# Exploring a nanobody interface with a bacterial DUF1059 protein

The target was a bacterial DUF1059 domain-containing protein: MARQYIDCREFPSDSRCTVAISADSQEELMEAAVQHAVAVHGAKDTLEFREEVRRSMHAGTPPLKVA

The starting binder was this nanobody, numbered sequentially along its chain: QVKLQESGGGLVQPGESLTLSCAVSVRSSIIIGEGWYRQAPGKQREMVASIDFYYRPKYLDSVKGRFTVSRDNTKNTVKLQMNSLKPEDTAIYYCNAVLRYDYVSSDYWGQGTQVTVSS

In silico complex, binder last:
């Protein structure tokens, strides 16, 4: 399976979060990302939010640096 | 091509309500924020309400409790419910969307819709 990631550095927030989460399955990645967003960013775990998380997943490895 | 189209403005009496709607036409880009700004004659454009990627709203202090911003992800629409309208809310209201592509963000703006609250 292709490894995927989601990277908080893509999304502006007051906390300026730099966490990136990677996993080999979308299911593992989704649960980790949603739990992080709920606990750290005040998100609500809804189907609408989960769809935004899914659309934000990238194949491969998070870049070491972002602009 | 990103396009924003506002609707729902008009003329109302003080205390009445209006719902503004903004359709956001976007493909392949991530919307990381959406919001409403307003500009009255002779004043600077000011943020009225915004909603971020996590669906968290922020409001201008003077509209808190009266205005509610919401996002309908199935229709790519952001709405502003404006209750208890006052003459000082009279302005052109602009829809804004912030899109992220490859860690670079850009703002996009609609043409504006007039809201007039009679005195």
């Amino acid at each position: 399976m292709a490894r995927q990631y989601i990277d908080c550095r893509e999304f502006p927030s007051d906390s300026r979060c730099t966490v990136a989460i990677s996993a080999d399955s979308q299911e593992e990645l989704m649960e980790a990302a949603v739990q992080h967003a709920v606990a750290v960013h005040g998100a609500k775990d809804t189907l609408e939010f989960r769809e935004e998380v899914r659309r934000s997943m990238h194949a491969g490895t998070p870049p070491l640096k972002v602009a | 091509q990103v396009k924003l189209q506002e609707s729902g403005g008009g003329l109302v009496q003080p205390g009445e309500s209006l719902t503004l709607s903004c359709a956001v036409s976007v493909r392949s880009s991530i919307i990381i924020g959406e919001g409403w700004y307003r500009q009255a004659p002779g004043k600077q454009r000011e943020m009225v309400a915004s909603i971020d990627f996590y669906y968290r709203p922020k409001y201008l202090d003077s509209v808190k409790g009266r205005f509610t911003v919401s996002r309908d992800n199935t229709k790519n629409t952001v709405k502003l419910q404006m209750n208890s309208l006052k003459p000082e809310d009279t302005a052109i209201y602009y829809c804004n969307a912030v899109l992220r592509y490859d860690y670079v963000s850009s703002d996009y703006w609609g043409q504006g819709t007039q809201v007039t609250v009679s005195s």

Every structure and binding outcome here came from computation, and none was measured.

## Round 1

On the matter of R to S at position 100, predicted binding improved greatly over the starting design. In the binder's CDR3 loop, R100 had rested against the target's E10 and hydrogen-bonded to its backbone. Serine kept that bond with much less bulk.

Elsewhere, the binder's I30 gained contact with the target's F11, and its framework residue N73 formed hydrogen bonds to the target's E48 backbone and R55. A small polar side chain may have let the surfaces settle closer together. This variant became the reference, the design to beat.

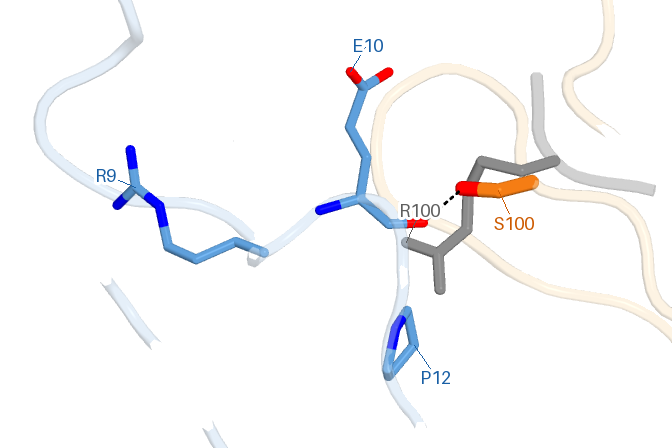
R to S at position 100 beside target residues R9, E10 and P12, with the old side chain gray, the new one orange and the target's residues blue. In every panel, a dashed line is a polar contact in that particular model; the text goes by what most predictions agree on, which may be fewer bonds.

## Round 2

According to the prediction, the variant with I to T at position 32 bound about as well as the reference. This CDR1 isoleucine had touched the target's F11 and P12, while the smaller, more polar threonine reached only F11. The P12 contact apparently mattered little. The reference kept I32.

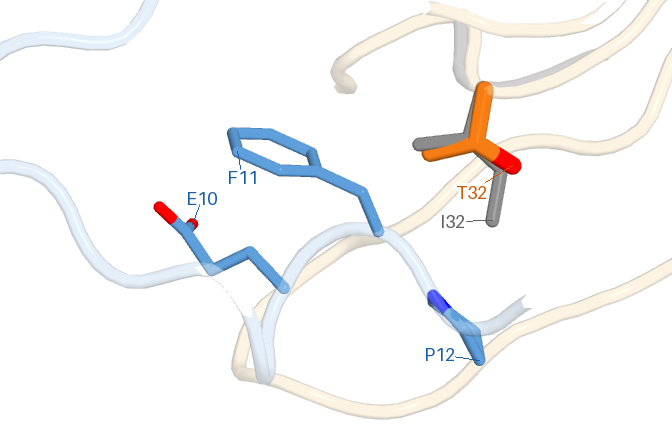
I to T at position 32, with the target's E10, F11 and P12.

## Round 3

Here's the takeaway for D to N at position 102: predicted binding deteriorated sharply. Neither side chain made steady contact with the target from this CDR3 position, so the contacts did not explain the drop. The negative charge may have helped shape the loop. D102 stayed.

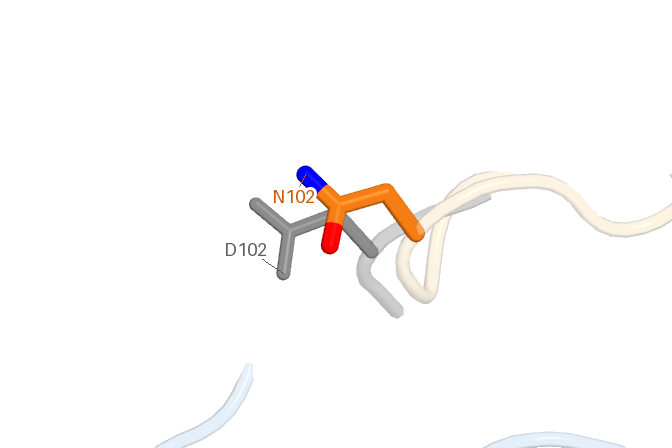
D to N at position 102, with no target residue near enough to draw.

## Round 4

With S to D at position 29, modelled binding suffered. The CDR1 serine had no steady target contact, and aspartate only grazed the target's R55. Despite their opposite charges, no salt bridge appeared, and the binder's N73 lost its backbone hydrogen bond to R55. That loss may account for the decline, and S29 was retained.

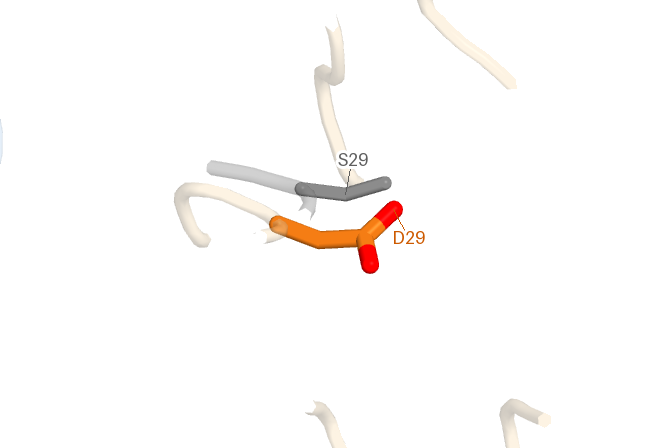
S to D at position 29, with no target residue within drawing range.

## Round 5

The variant with I to M at position 30 was predicted to bind far worse than the reference. In CDR1, I30 had nestled against the target's F11 and S56. With methionine, the binder could not be placed reliably. Both residues are hydrophobic, so the longer, more flexible shape was a plausible cause. The replacement was dropped.

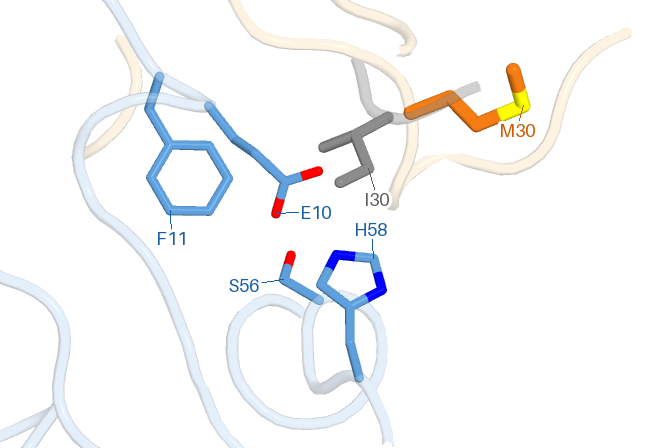
I to M at position 30, laid onto the earlier design's pose, with the target's E10, F11, S56 and H58.

## Round 6

The takeaway for Y to F at position 54 was that computed binding deteriorated. This CDR2 tyrosine lay against the target's A37, H41, A43 and F49, and phenylalanine touched the same residues. The missing hydroxyl seemed to matter, though the contacts did not show why. Y54 remained.

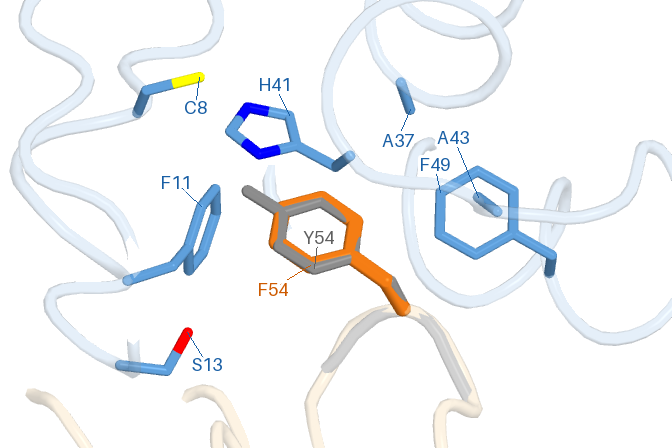
Y to F at position 54, among the target's C8, F11, S13, A37, H41, A43 and F49.

## Round 7

As for Y to W at position 54, predicted binding was essentially unaffected. Tryptophan preserved tyrosine's contacts with the target's A37, H41, A43 and F49 and also reached F11. This largely hydrophobic patch seemed to have room for a bigger ring system. Like tyrosine, tryptophan carries a polar group, which might be why it fared better than phenylalanine. With no clear gain, the reference stood.

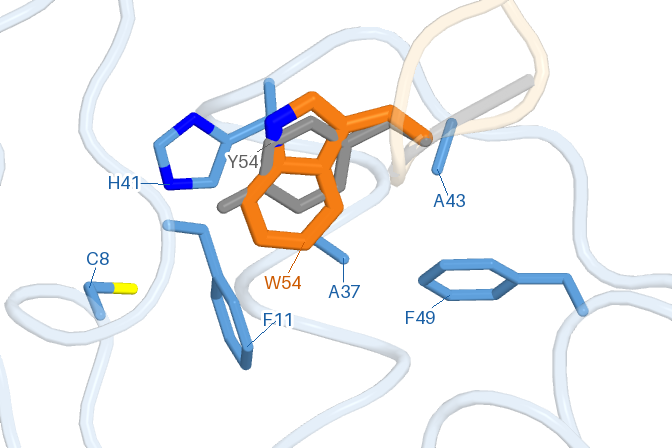
Y to W at position 54, among the target's C8, F11, A37, H41, A43 and F49.

## Round 8

According to the prediction, the variant with I to L at position 30 bound much more weakly than the reference. Isoleucine's fit against the target's F11 and S56 gave way to an uncertain binding arrangement. Leucine is the same size but branches farther from the backbone. Together with methionine, it suggested that this spot depended on isoleucine's particular shape, so I30 was kept.

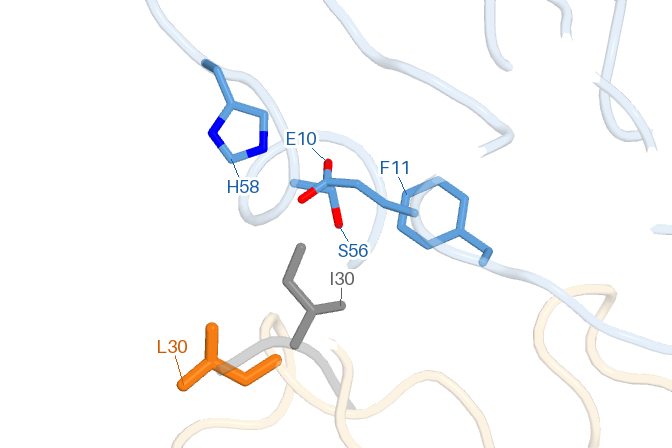
I to L at position 30, laid onto the earlier design's pose, with the target's E10, F11, S56 and H58.

## Round 9

Here's the takeaway for F to Y at position 53: expected binding fell steeply. The binder's F53, in CDR2, had sat against the target's aromatic F11 and F49 and its helical residue E52. The tyrosine variant had no dependable placement. Its added hydroxyl may have been too bulky or too polar for a snug, greasy site. F53 stayed.

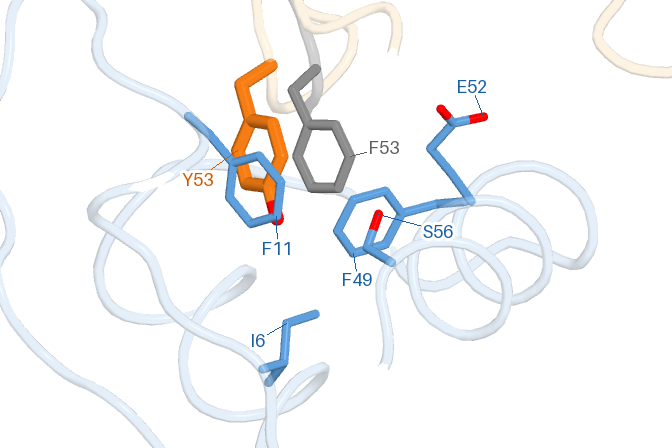
F to Y at position 53, laid onto the earlier design's pose, with the target's I6, F11, F49, E52 and S56.

## Round 10

On the matter of Y to I at position 55, predicted binding suffered badly. This CDR2 tyrosine had leaned on E48 and F49 in a target helix, whereas isoleucine left the binder's position in doubt. A branched hydrophobic group probably could not stand in for a broad, flat ring. The replacement was discarded.

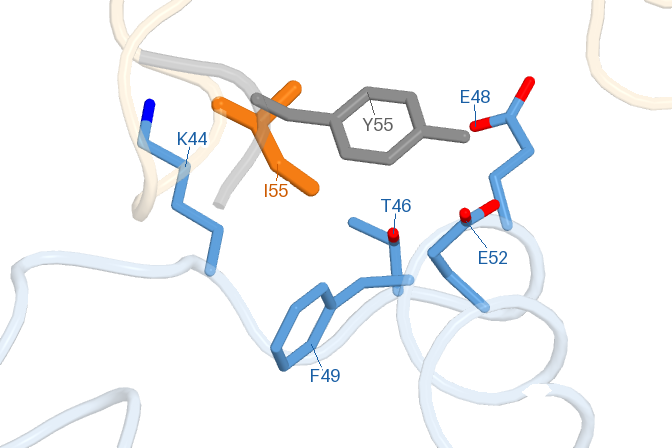
Y to I at position 55, laid onto the earlier design's pose, with the target's K44, T46, E48, F49 and E52.

## Round 11

The variant with F to P at position 53 was modelled as a far weaker binder than the reference, and no trustworthy arrangement emerged. Proline lacks the aromatic ring that had met the target's F11, F49 and E52. It also constrains the backbone, which may have distorted CDR2. The reference was unchanged.

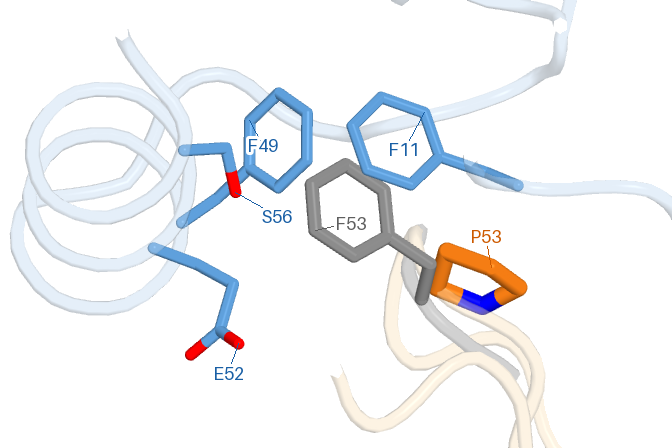
F to P at position 53, laid onto the earlier design's pose, with the target's F11, F49, E52 and S56.

## Round 12

For Y to D at position 55, the takeaway was a large drop in predicted binding. How the variant would sit on the target was unclear. Aspartate removed the ring that had covered the target's E48 and F49, and its charge might have been repelled by E48. Since isoleucine also fared poorly, ring loss was the likelier shared cause. Y55 was retained.

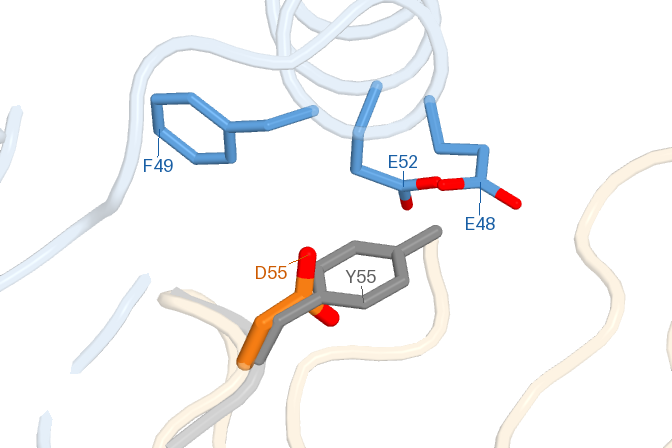
Y to D at position 55, laid onto the earlier design's pose, with the target's E48, F49 and E52.

## Round 13

With F to M at position 53, computed binding suffered heavily. Methionine is hydrophobic and fairly large, yet it yielded no convincing counterpart to phenylalanine's fit against the target's F11, F49 and E52. Taken with tyrosine and proline, this pointed to a need for a flat, wholly nonpolar ring. F53 remained.

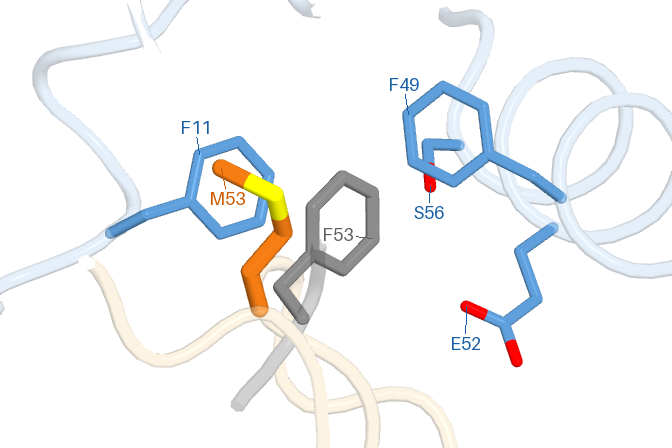
F to M at position 53, with the target's F11, F49, E52 and S56.

## Round 14

According to the prediction, the variant with G to E at position 33 bound better than the reference. Neither glycine nor glutamate touched the target steadily from this CDR1 position. Elsewhere, the binder's I30 gained contact with the target's E10, while the binder's R71 lost a salt bridge to the target's E52.

These mixed changes did not clearly explain the gain, though replacing flexible glycine may have steadied the loop. This variant, carrying E33 and S100, became the new reference.

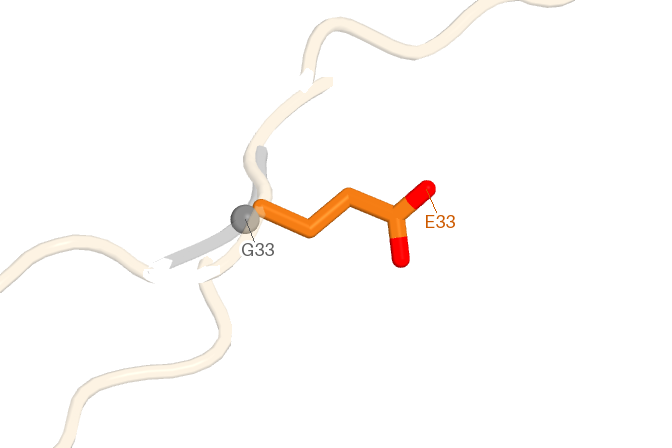
G to E at position 33, with no target residue close enough to draw.

## Round 15

Here's the takeaway for D to N at position 52: modelled binding deteriorated severely. The binder's D52 had no steady target contact, yet the asparagine variant could not be positioned with confidence. The contacts offered no explanation, but aspartate may have supported the CDR2 turn that presents F53, Y54 and Y55. D52 was kept.

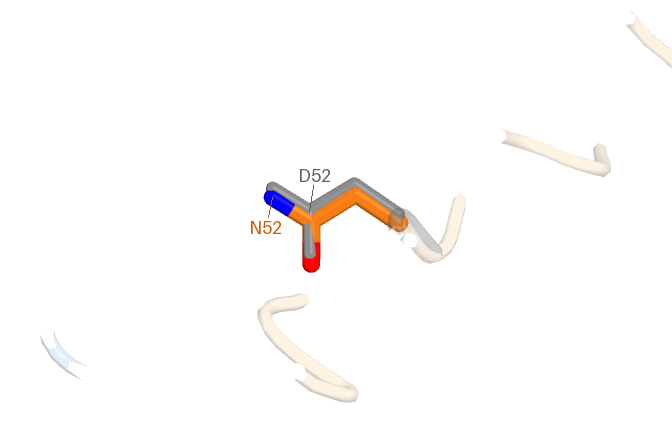
D to N at position 52, laid onto the earlier design's pose, with no target residue near enough to show.

## Round 16

On the matter of Y to G at position 103, predicted binding suffered greatly. This CDR3 tyrosine had hydrogen-bonded to the target's D7 and lain against D7, R9, E10, P63 and V66. Glycine merely brushed E10.

The binder also lost I30's contact with the target's E10 and the hydrogen bonds from N73 and S100 to the target backbone. A new bond from the binder's S29 backbone to the target's R55 did not compensate. Tyrosine appeared to anchor this part of the interface, and it stayed.

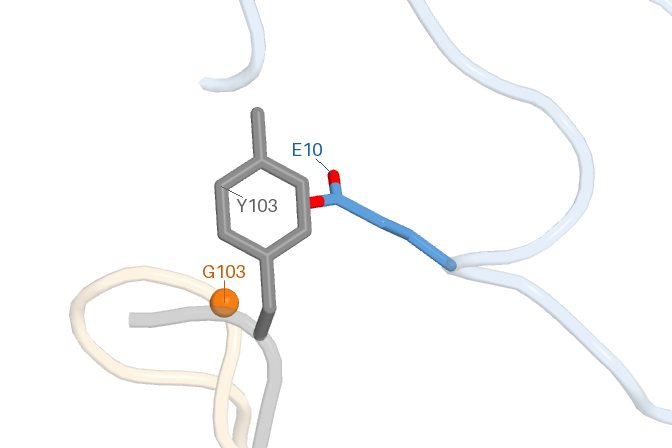
Y to G at position 103, with the old binder laid onto the new pose and the target's E10 drawn.

## Round 17

The variant with S to V at position 100 was expected to bind far worse than the reference. Serine had hydrogen-bonded to the backbone of the target's E10, but valine made no steady contact. The binder shifted, and its I30 lost touch with E10. Arginine and serine can both donate a side-chain hydrogen bond and valine cannot, so smallness alone seemed insufficient. S100 was retained.

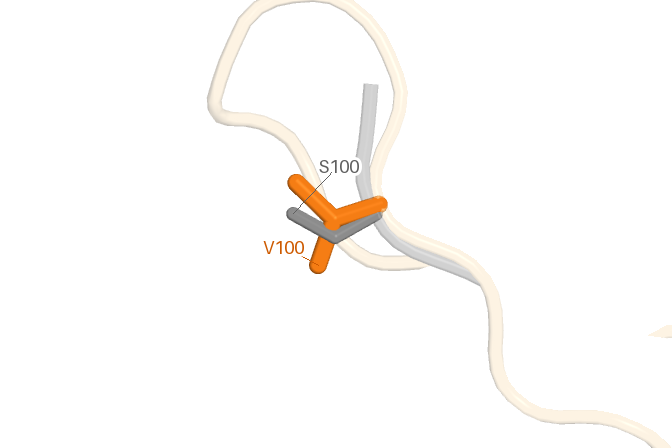
S to V at position 100, with the old binder laid onto the new pose and no target residue close enough to draw.

## Round 18

The takeaway for R to N at position 56 was weaker predicted binding. In CDR2, R56 had hydrogen-bonded to the backbone of the target's H41 while stretching along H41 and G42. The shorter asparagine kept the bond but lost the surface contact, suggesting that arginine's length was useful in itself. The reference kept R56.

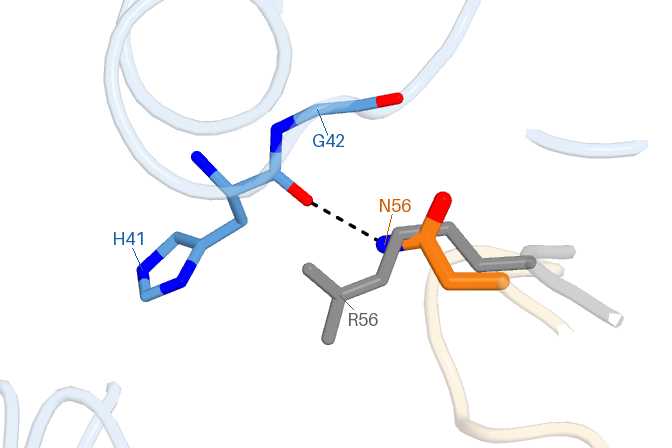
R to N at position 56, with the target's H41 and G42.

## Round 19

With Y to T at position 54, computed binding suffered dramatically. The binder adopted a different orientation, and in place of tyrosine's contacts with the target's A37, H41, A43 and F49, threonine only skimmed the target's M30, L47, R50, E51 and R54. A hydroxyl without a large ring apparently could not hold the original site. The replacement was set aside.

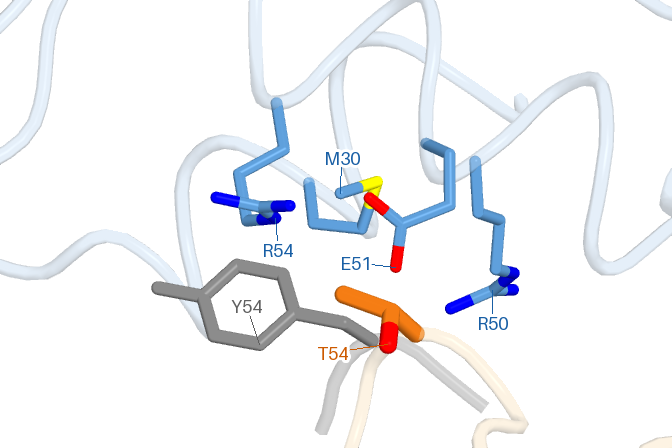
Y to T at position 54, with the old binder laid onto the new pose and the target's M30, R50, E51 and R54 drawn.

## The final design

The best design combined R to S at position 100 with G to E at position 33. It was predicted to bind far better than the starting nanobody, with moderate confidence in the modelled interface.

Its sequence was: QVKLQESGGGLVQPGESLTLSCAVSVRSSIIIEEGWYRQAPGKQREMVASIDFYYRPKYLDSVKGRFTVSRDNTKNTVKLQMNSLKPEDTAIYYCNAVLSYDYVSSDYWGQGTQVTVSS

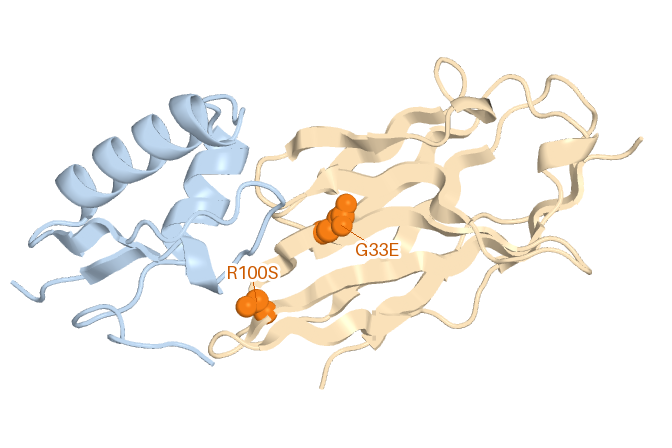
The whole final complex, with the target pale blue, the binder pale orange and the side chains that differ from the start as orange spheres.

## What the predictions favored for this target

The predictions favored an aromatic cluster in CDR2 around the target's F49. That meant phenylalanine at binder position 53, tyrosine or tryptophan at 54, and tyrosine at 55. Beside them, a long arginine at 56 suited the target's H41 and G42.

Around the target's E10 and F11, they favored isoleucine at binder position 30 and a small hydrogen-bonding serine at 100, with tyrosine at 103 reaching D7 and its surroundings. Position 32 tolerated threonine. The framework's N73 bonded to the target's E48, E52 and R55, although it was never varied. Away from direct contact, glutamate was preferred to glycine at 33, and aspartate to asparagine at 52 and 102.

The replacements to avoid were those that removed the interface's aromatic rings, added a hydroxyl at 53 or removed one at 54, reshaped I30, shortened R56, or put aspartate at 29 or valine at 100. Even chemically conservative swaps often carried a large predicted cost.